Side-chain replacements in a minibinder against a Clostridium molybdopterin oxidoreductase

The starting design is a helical minibinder of 67 residues that lays its first two helices against a molybdopterin oxidoreductase from Clostridium, or what may be one domain of it. All structures and binding outcomes here are computed, not measured.

Target sequence: MESINLVCLACDRSCNLNISLDKNDITSVTGNACRKGISYAKKEYIVPSMTITTVITVLNGNSKIVPVKSEIVVPKSLIFKILSELRDLKVSAPIKSGDIIKENILNTGVNIIATSNVYLSK

Starting design: NEALRLFKEELEFLVEMKDEATEETKREVMETSKDNYEFLQELFRNSKELRREAERLYKEAMRELRQ

Folding the sequences together gives this model.
Amino acid sequence: MESINLVCLACDRSCNLNISLDKNDITSVTGNACRKGISYAKKEYIVPSMTITTVITVLNGNSKIVPVKSEIVVPKSLIFKILSELRDLKVSAPIKSGDIIKENILNTGVNIIATSNVYLSK
Amino acid sequence: NEALRLFKEELEFLVEMKDEATEETKREVMETSKDNYEFLQELFRNSKELRREAERLYKEAMRELRQ
Repeated sequence: MESINLVCLACDRSCNLNISLDKNDITSVTGNACRKGISYAKKEYIVPSMTITTVITVLNGNSKIVPVKSEIVVPKSLIFKILSELRDLKVSAPIKSGDIIKENILNTGVNIIATSNVYLSK
Repeated sequence: NEALRLFKEELEFLVEMKDEATEETKREVMETSKDNYEFLQELFRNSKELRREAERLYKEAMRELRQ
């Protein structure tokens, strides 16, 4: 049995939550002053996620890079693996904002899309 | 540490490419680097050494990107 402490951000009270675990299942949540603290603990523990933003190398473009982002959030545990996968990726101009640069990154079902246009070099 | 190494490599790449990016793009990547740094501070909450090393890398890179 393991436990984790979190500060609840569901309300203004900033309760210090203690979350007890058994084989990845939450067995108890204590320290909450309101019922929203239990829902917050489950959300933050189970799937901490964020959007990724980085740049990709562009060949034959009027810019050598294009900014990209993930279409939706990805698990935080995969962020640096995804960044590593994208670091060596090279794409050819032209690129239009919204174009899919990498489909289904690391089999997450998440696409990486361009956020700017890059035109062919003259 | 694998996460620290990958963070360092991403920062070095962004600094290398800084003169090839628009100011808007640099701003976007600096905000993402901040989010990644904050994630590492939580990941390394039990190691003052790792938190300090991540901070050193982040601050040096941000200084370079702003120039």

Phe80, on a target helix, is surrounded by the binder's Leu6 and Phe7 from the first helix and Asn36, Phe39 and Leu40 from the second. Along the first helix, Glu10 hydrogen-bonds to target Thr54 and rests against target Leu83, while Phe13, Met17 and Glu20 meet the target's Val55, Ile65 and Lys64, respectively. The second helix runs back past the target's Pro67, Thr54, Thr53 and Met50. Each design below is made from the best one so far, the incumbent, and compared with it.

The model suggests that A3D leaves affinity for the target much higher than before. Ala3, near the start of the binder's first helix, only grazes target Phe80, whereas aspartate settles against the ring. The longer side chain may cover more of it, and an acidic residue generally suits the amino end of a helix, though the contact alone hardly explains so large a gain. This design becomes the incumbent.

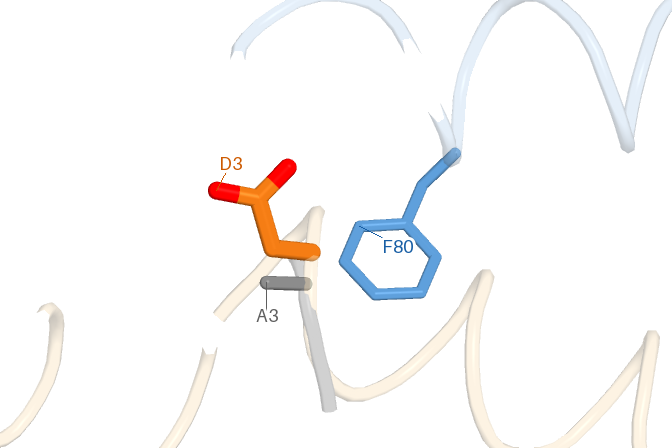
A3D beside target Phe80, with the old side chain in gray, the new one in orange and the target's residues in blue. Here and below, any dashes link polar atoms that lie close in one sampled model; some don't hold up in repeat predictions, and the text doesn't count them.

T25G, applied to this binder, is predicted to yield a much looser complex. Thr25, in the second helix, lightly brushes the target's Val55 and Pro67. Glycine keeps no lasting contact, and binder Val29 also comes off target Thr54. Since the threonine touches so little, much of the cost may come from glycine loosening the helix. Thr25 stays.

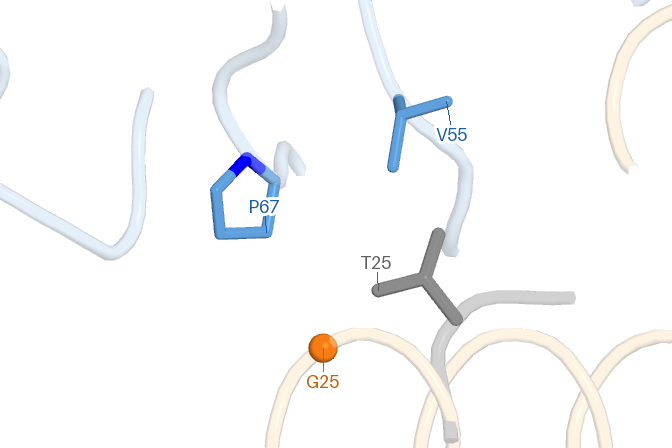
T25G with target Val55 and Pro67.

Should the binder carry F13L, its affinity is expected to fall steeply. Phe13, in the first helix, lies against both Val55 on a target strand and Arg87 on a target helix. With leucine, the binder cannot be placed reliably on the target. Hydrophobic character alone seems insufficient, perhaps because spanning those residues takes the reach and flat face of a ring.

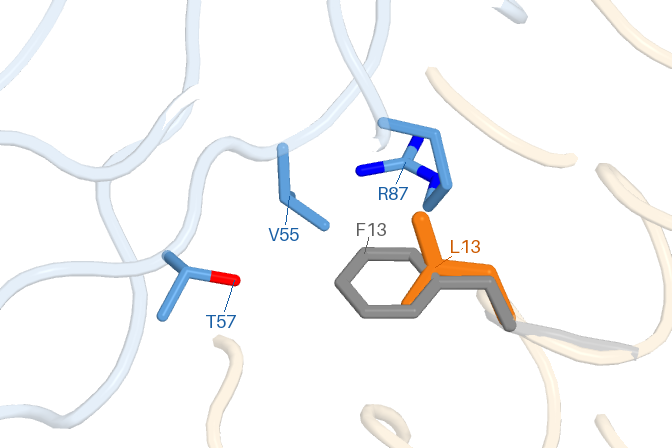
F13L laid onto the incumbent's pose, with target Val55, Thr57 and Arg87.

For the F39K variant, the computed result is a large loss of binding relative to the incumbent. Binder Phe39 rests on the target's Lys76 and Phe80. Lysine instead lies against target Met50 and Ile79 and hydrogen-bonds to the backbone of target Thr51, and the whole binder shifts. Its second helix picks up new contacts, but Asp3, Glu20 and Val29 part from the target's Phe80, Ile65 and Thr54, respectively. The new arrangement apparently cannot repay the lost packing.

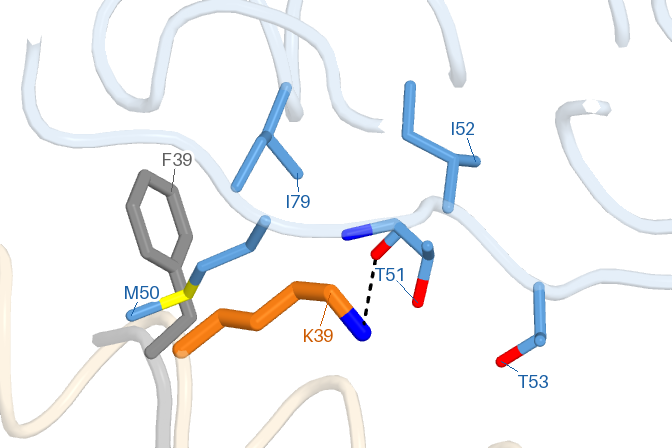
F39K with the old binder laid onto the new pose, showing target Met50, Thr51, Ile52, Thr53 and Ile79.

F13R in the binder weakens predicted binding. Arginine preserves the ring's contacts with target Val55 and Arg87, and adds hydrogen bonds to their backbones and to target Thr54. However, binder Glu10 loses its salt bridge to target Arg87, and binder Val29 leaves target Thr54. A positive charge so close to that salt bridge may cost more than the hydrogen bonds return.

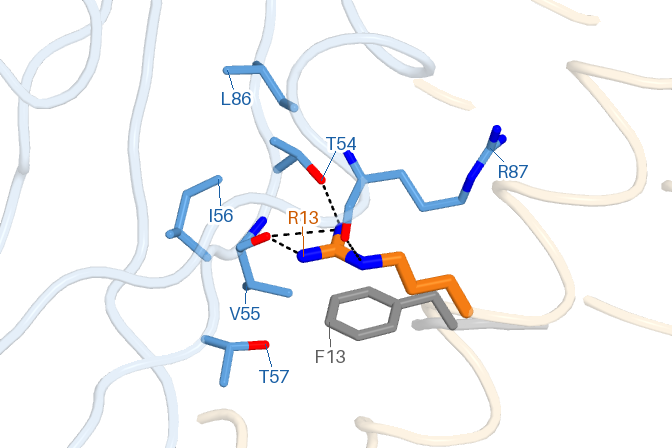
F13R among target Thr54, Val55, Ile56, Thr57, Leu86 and Arg87.

Modelling puts affinity with F13D far below that of the incumbent. The ring that lay on target Val55 and Arg87 is gone, and no dependable binding arrangement emerges. Although aspartate could in principle pair with the arginine, it is probably too short and polar to cover the valine. The incumbent keeps Phe13.

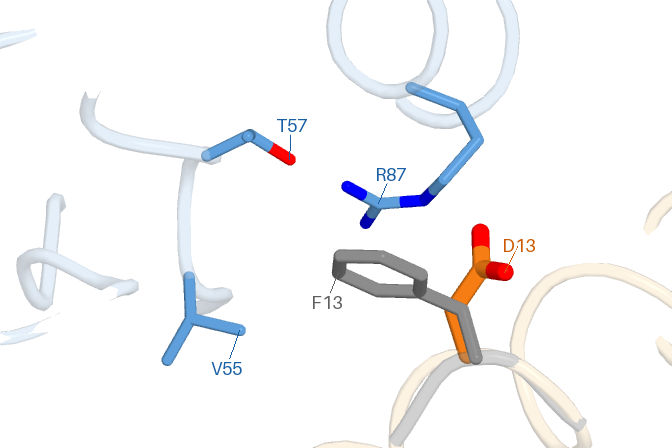
F13D laid onto the incumbent's pose, with target Val55, Thr57 and Arg87.

The replacement E10R is expected to yield a much looser binder. Glu10 ties the first helix to the target through a hydrogen bond to Thr54, packing on Leu83 and a salt bridge with Arg87. The arginine variant has no convincing placement, plausibly because reversing the charge turns attraction to target Arg87 into repulsion.

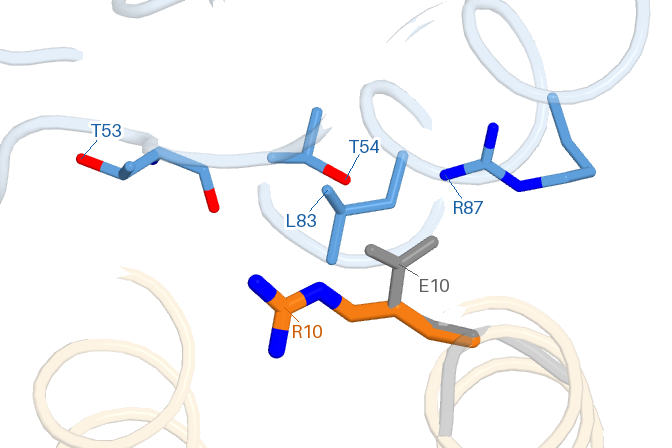
E10R laid onto the incumbent's pose, with target Thr53, Thr54, Leu83 and Arg87.

If the binder carries T32N, its predicted affinity rises sharply. Thr32, in the second helix, only skims the target's Met50 and Thr53. Asparagine hydrogen-bonds to the target backbone at Thr51 and Thr53 and fits against Ile52 and Thr53, where a loop runs into a strand. Its amide reaches farther than the threonine hydroxyl and seems well matched to this stretch of main chain. Asn32 joins Asp3 in the incumbent.

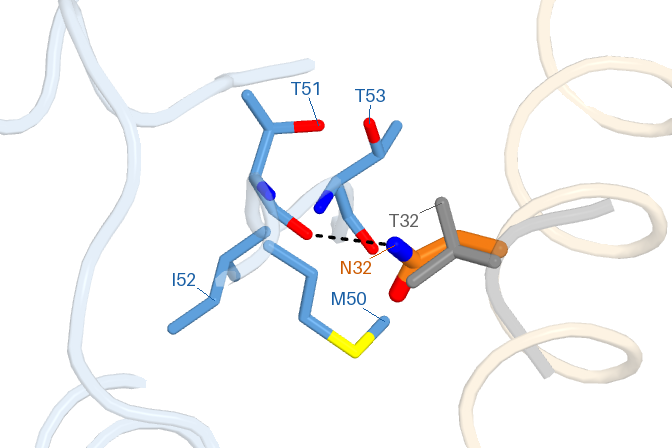
T32N with target Met50, Thr51, Ile52 and Thr53.

For E28N, computed binding comes out about level with the incumbent. Either side chain at this second-helix position makes only glancing contact with target Thr53. Elsewhere, binder Leu6 leaves target Lys81 and binder Glu9 loses a salt bridge to target Arg87, which suggests that neither contact is decisive. The replacement is not carried forward.

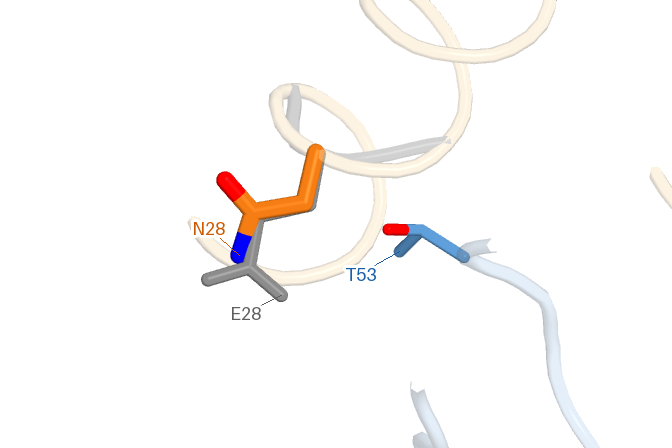
E28N beside target Thr53.

Together, A21M, D35R and F39Y strengthen modelled binding. In the loop between the binder's helices, Met21 reaches target Val55, where alanine had only brushed target Ile65; its neighbour Glu20 loses contact with that isoleucine. Binder Arg35 lies on target Met50 as the aspartate did, and Tyr39 keeps a ring against target Lys76 and Phe80. The methionine's new hydrophobic contact is a possible contributor, but the effects cannot be separated. All three replacements enter the incumbent.

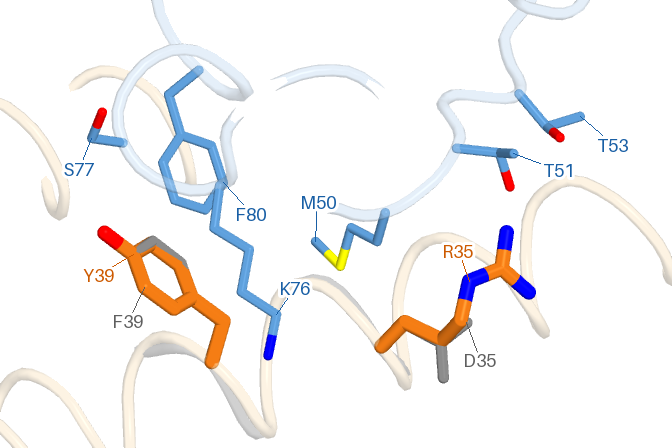
F39Y and D35R with target Met50, Thr51, Thr53, Lys76, Ser77 and Phe80.

The model suggests that L6E, N32V and Y39F together leave affinity lower than before. Binder Glu6 stays on target Phe80 and exchanges the contact with Lys81 for a hydrogen bond to Ser84 and a salt bridge with Arg87. Phe39 has the same partners as the tyrosine. Val32 still touches target Thr53 but gives up Ile52 and the backbone bond to Thr51, while binder Val29 slips off target Thr54. The missing amide is a reasonable suspect, though this design does not isolate it.

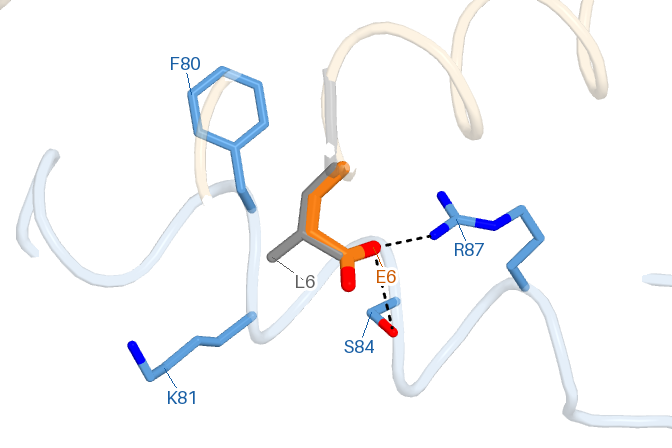
L6E with target Phe80, Lys81, Ser84 and Arg87.

F7N, E10K and L40F, applied together, give a far looser binder in the prediction. No reliable pose emerges, so only the old contacts offer guidance. Binder Phe7 and Leu40 both flank target Phe80, and one becomes small and polar while the other grows bulkier. Lys10 puts a positive charge where glutamate paired with target Arg87. That echoes E10R, but any of the three could contribute.

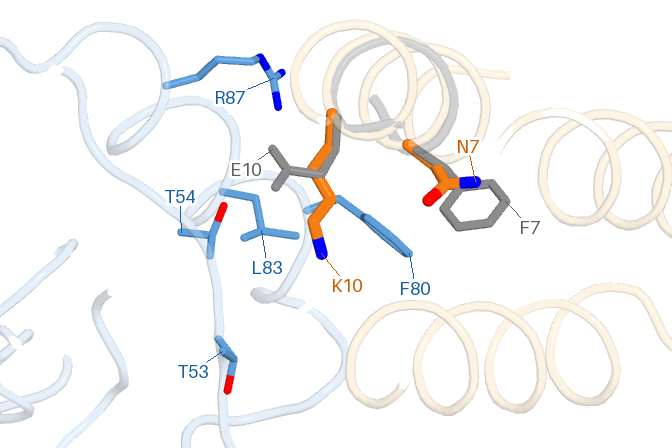
E10K and F7N laid onto the incumbent's pose, with target Thr53, Thr54, Phe80, Leu83 and Arg87.

Should the binder carry E9Q, L14V and L40P, its affinity is expected to drop a long way. Gln9 loses the salt bridge to target Arg87 and merely grazes that residue and Ser84. Val14 gives up leucine's faint contact with target Thr54 and Val55, and Pro40 no longer holds target Phe80. Binder Asn32 regains a backbone hydrogen bond to target Thr53 that the incumbent lacks, but this does not compensate. Proline may also distort the second helix, although its share of the loss is unknown.

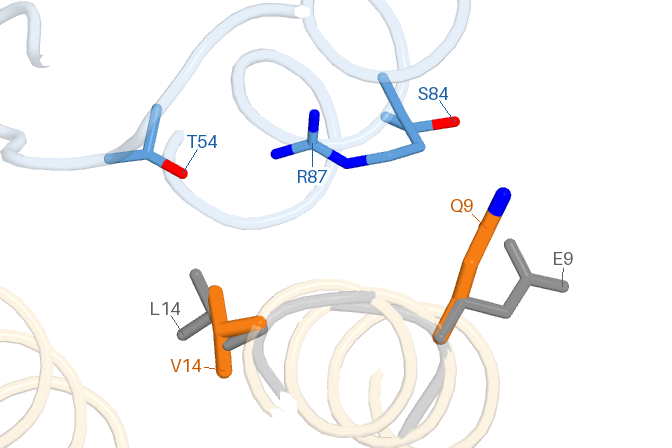
E9Q and L14V with the old binder laid onto the new pose, showing target Thr54, Ser84 and Arg87.

For the N32L variant, the predicted result is a loss of binding relative to the incumbent. Leucine finds packing against the target's Met50, Thr53 and Leu83, but leaves Ile52 and cannot make the side-chain hydrogen bond to the Thr51 backbone. Binder Met17 gains contact with target Val55 and binder Glu28 a backbone hydrogen bond to target Thr53, while Val29 again leaves target Thr54. This single replacement supports the idea that polar pairing at position 32 is worth more than hydrophobic bulk.

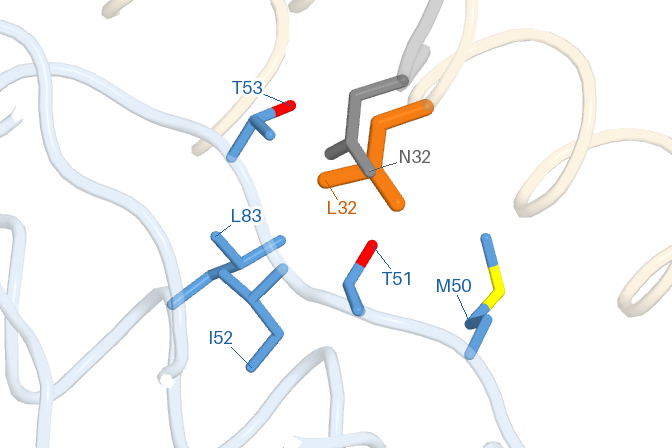
N32L with target Met50, Thr51, Ile52, Thr53 and Leu83.

E2T in the binder leaves predicted binding essentially as it is. The binder's Glu2, at the tip of the first helix, scarcely reaches target Lys81, and threonine makes no persistent contact. The opposite charges apparently contribute little at this edge of the interface, and the incumbent stands.

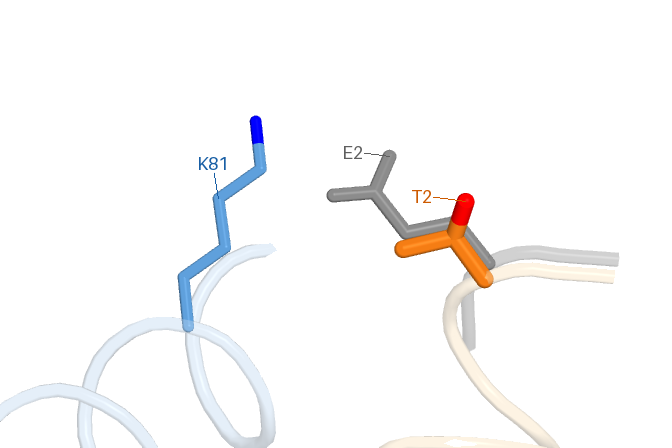
Binder replacement E2T beside target Lys81.

Modelled affinity with F7Q, E10D and E28L is lower than before. Gln7 still lies on target Phe80, though binder Asp3 comes away from it, and Leu28 touches target Thr53 as lightly as glutamate did. Asp10 keeps the contact with target Leu83 but loses both the hydrogen bond to Thr54 and the salt bridge with Arg87. The shorter acid probably cannot reach them, although the accompanying replacements may share the blame.

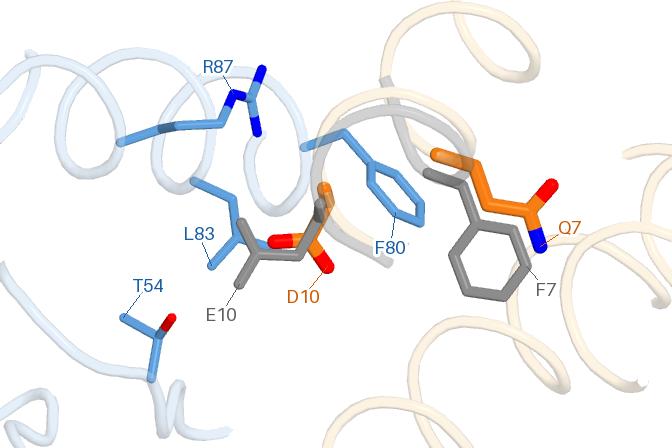
E10D and F7Q with target Thr54, Phe80, Leu83 and Arg87.

L6V yields a binder predicted to be roughly equivalent to the incumbent. Valine remains on target Phe80 and meets Leu83 and Ser84 in place of Lys81. Farther along the helix, binder Phe13 and Glu20 gain contact with target Ile65, and Glu20 hydrogen-bonds to the backbone of target Lys64, while Glu9 loses its salt bridge to target Arg87. These changes may simply offset one another, and Leu6 is retained.

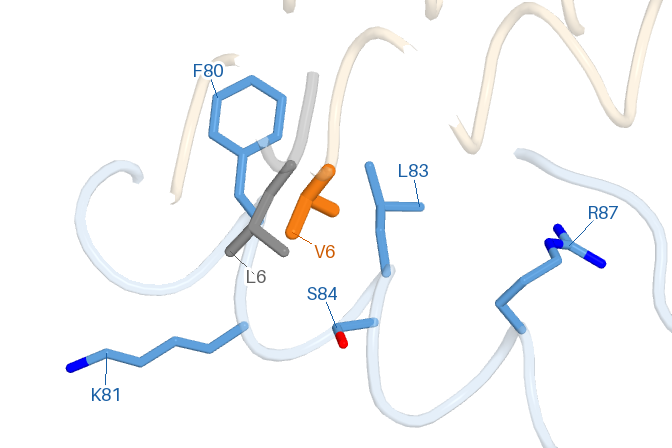
L6V with target Phe80, Lys81, Leu83, Ser84 and Arg87.

If the binder carries R45V, its affinity is expected to hold about steady. Arg45, in the loop after the second helix, lies against the target's Glu2 and forms a salt bridge with it, whereas valine has no stable partner. A peripheral ion pair competing with water often adds little, which may be the case here. Arg45 stays.

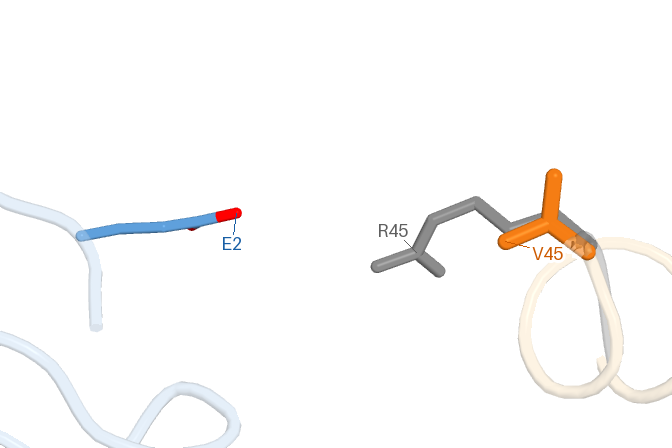
R45V beside the target's Glu2.

For L6E alone, the computed binding result is near parity with the incumbent. Glutamate keeps the contact with target Phe80 and trades leucine's packing on Lys81 for a salt bridge with Arg87, apparently an even exchange, and it is not adopted. The earlier loss with L6E, N32V and Y39F therefore more likely arose at position 32 or 39, and the N32L result points toward 32.

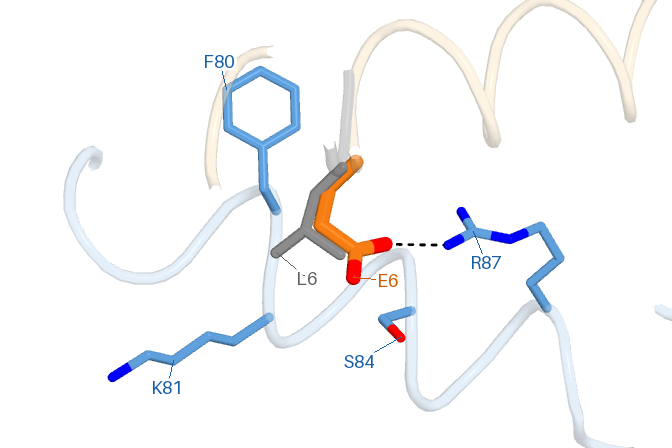
L6E with target Phe80, Lys81, Ser84 and Arg87.

The best design of the series carries A3D, A21M, T32N, D35R and F39Y. It is predicted to bind far better than the starting design, and its interface is modelled with confidence.

Final design: NEDLRLFKEELEFLVEMKDEMTEETKREVMENSKRNYEYLQELFRNSKELRREAERLYKEAMRELRQ

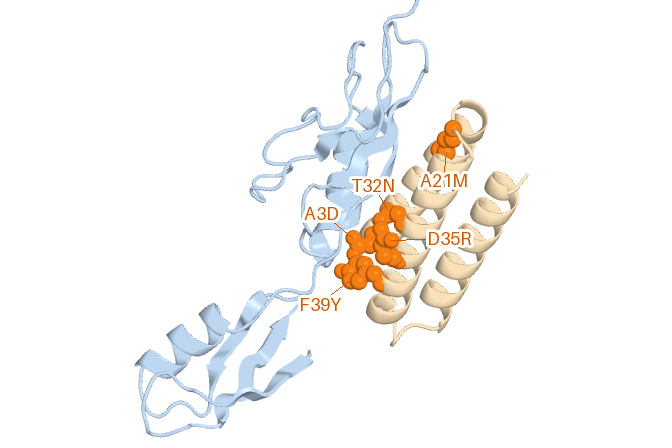
The whole final complex, with the target in pale blue, the binder in pale orange and the side chains that differ from the start as orange spheres.

The predictions favor a binder that encloses target Phe80, here with Asp3, Leu6, Phe7, Asn36, Tyr39 and Leu40. Within that group, aspartate does much better than alanine at position 3, and an aromatic ring much better than lysine at 39. They also favor glutamate at binder position 10 to link target Thr54 and Arg87, phenylalanine at 13 to span target Val55 and Arg87, and asparagine at 32 to hydrogen-bond to the target backbone around Thr51. Met21, Arg35 and Tyr39 are supported only as a set. Binder position 6 accepts leucine, valine or glutamate, and positions 2, 28 and 45 tolerate the single replacements tried.

The predictions argue against a positive charge at binder positions 10 and 13 near target Arg87, against giving up the ring at 13 or 39, and against a hydrophobic side chain at 32. Helix-breaking residues in the second helix also look unfavorable, directly for glycine at 25 and less certainly for proline at 40. Several designs with weaker predicted binding gain new contacts while binder Val29 comes off target Thr54, so an added interaction should always be weighed against the packing it disturbs.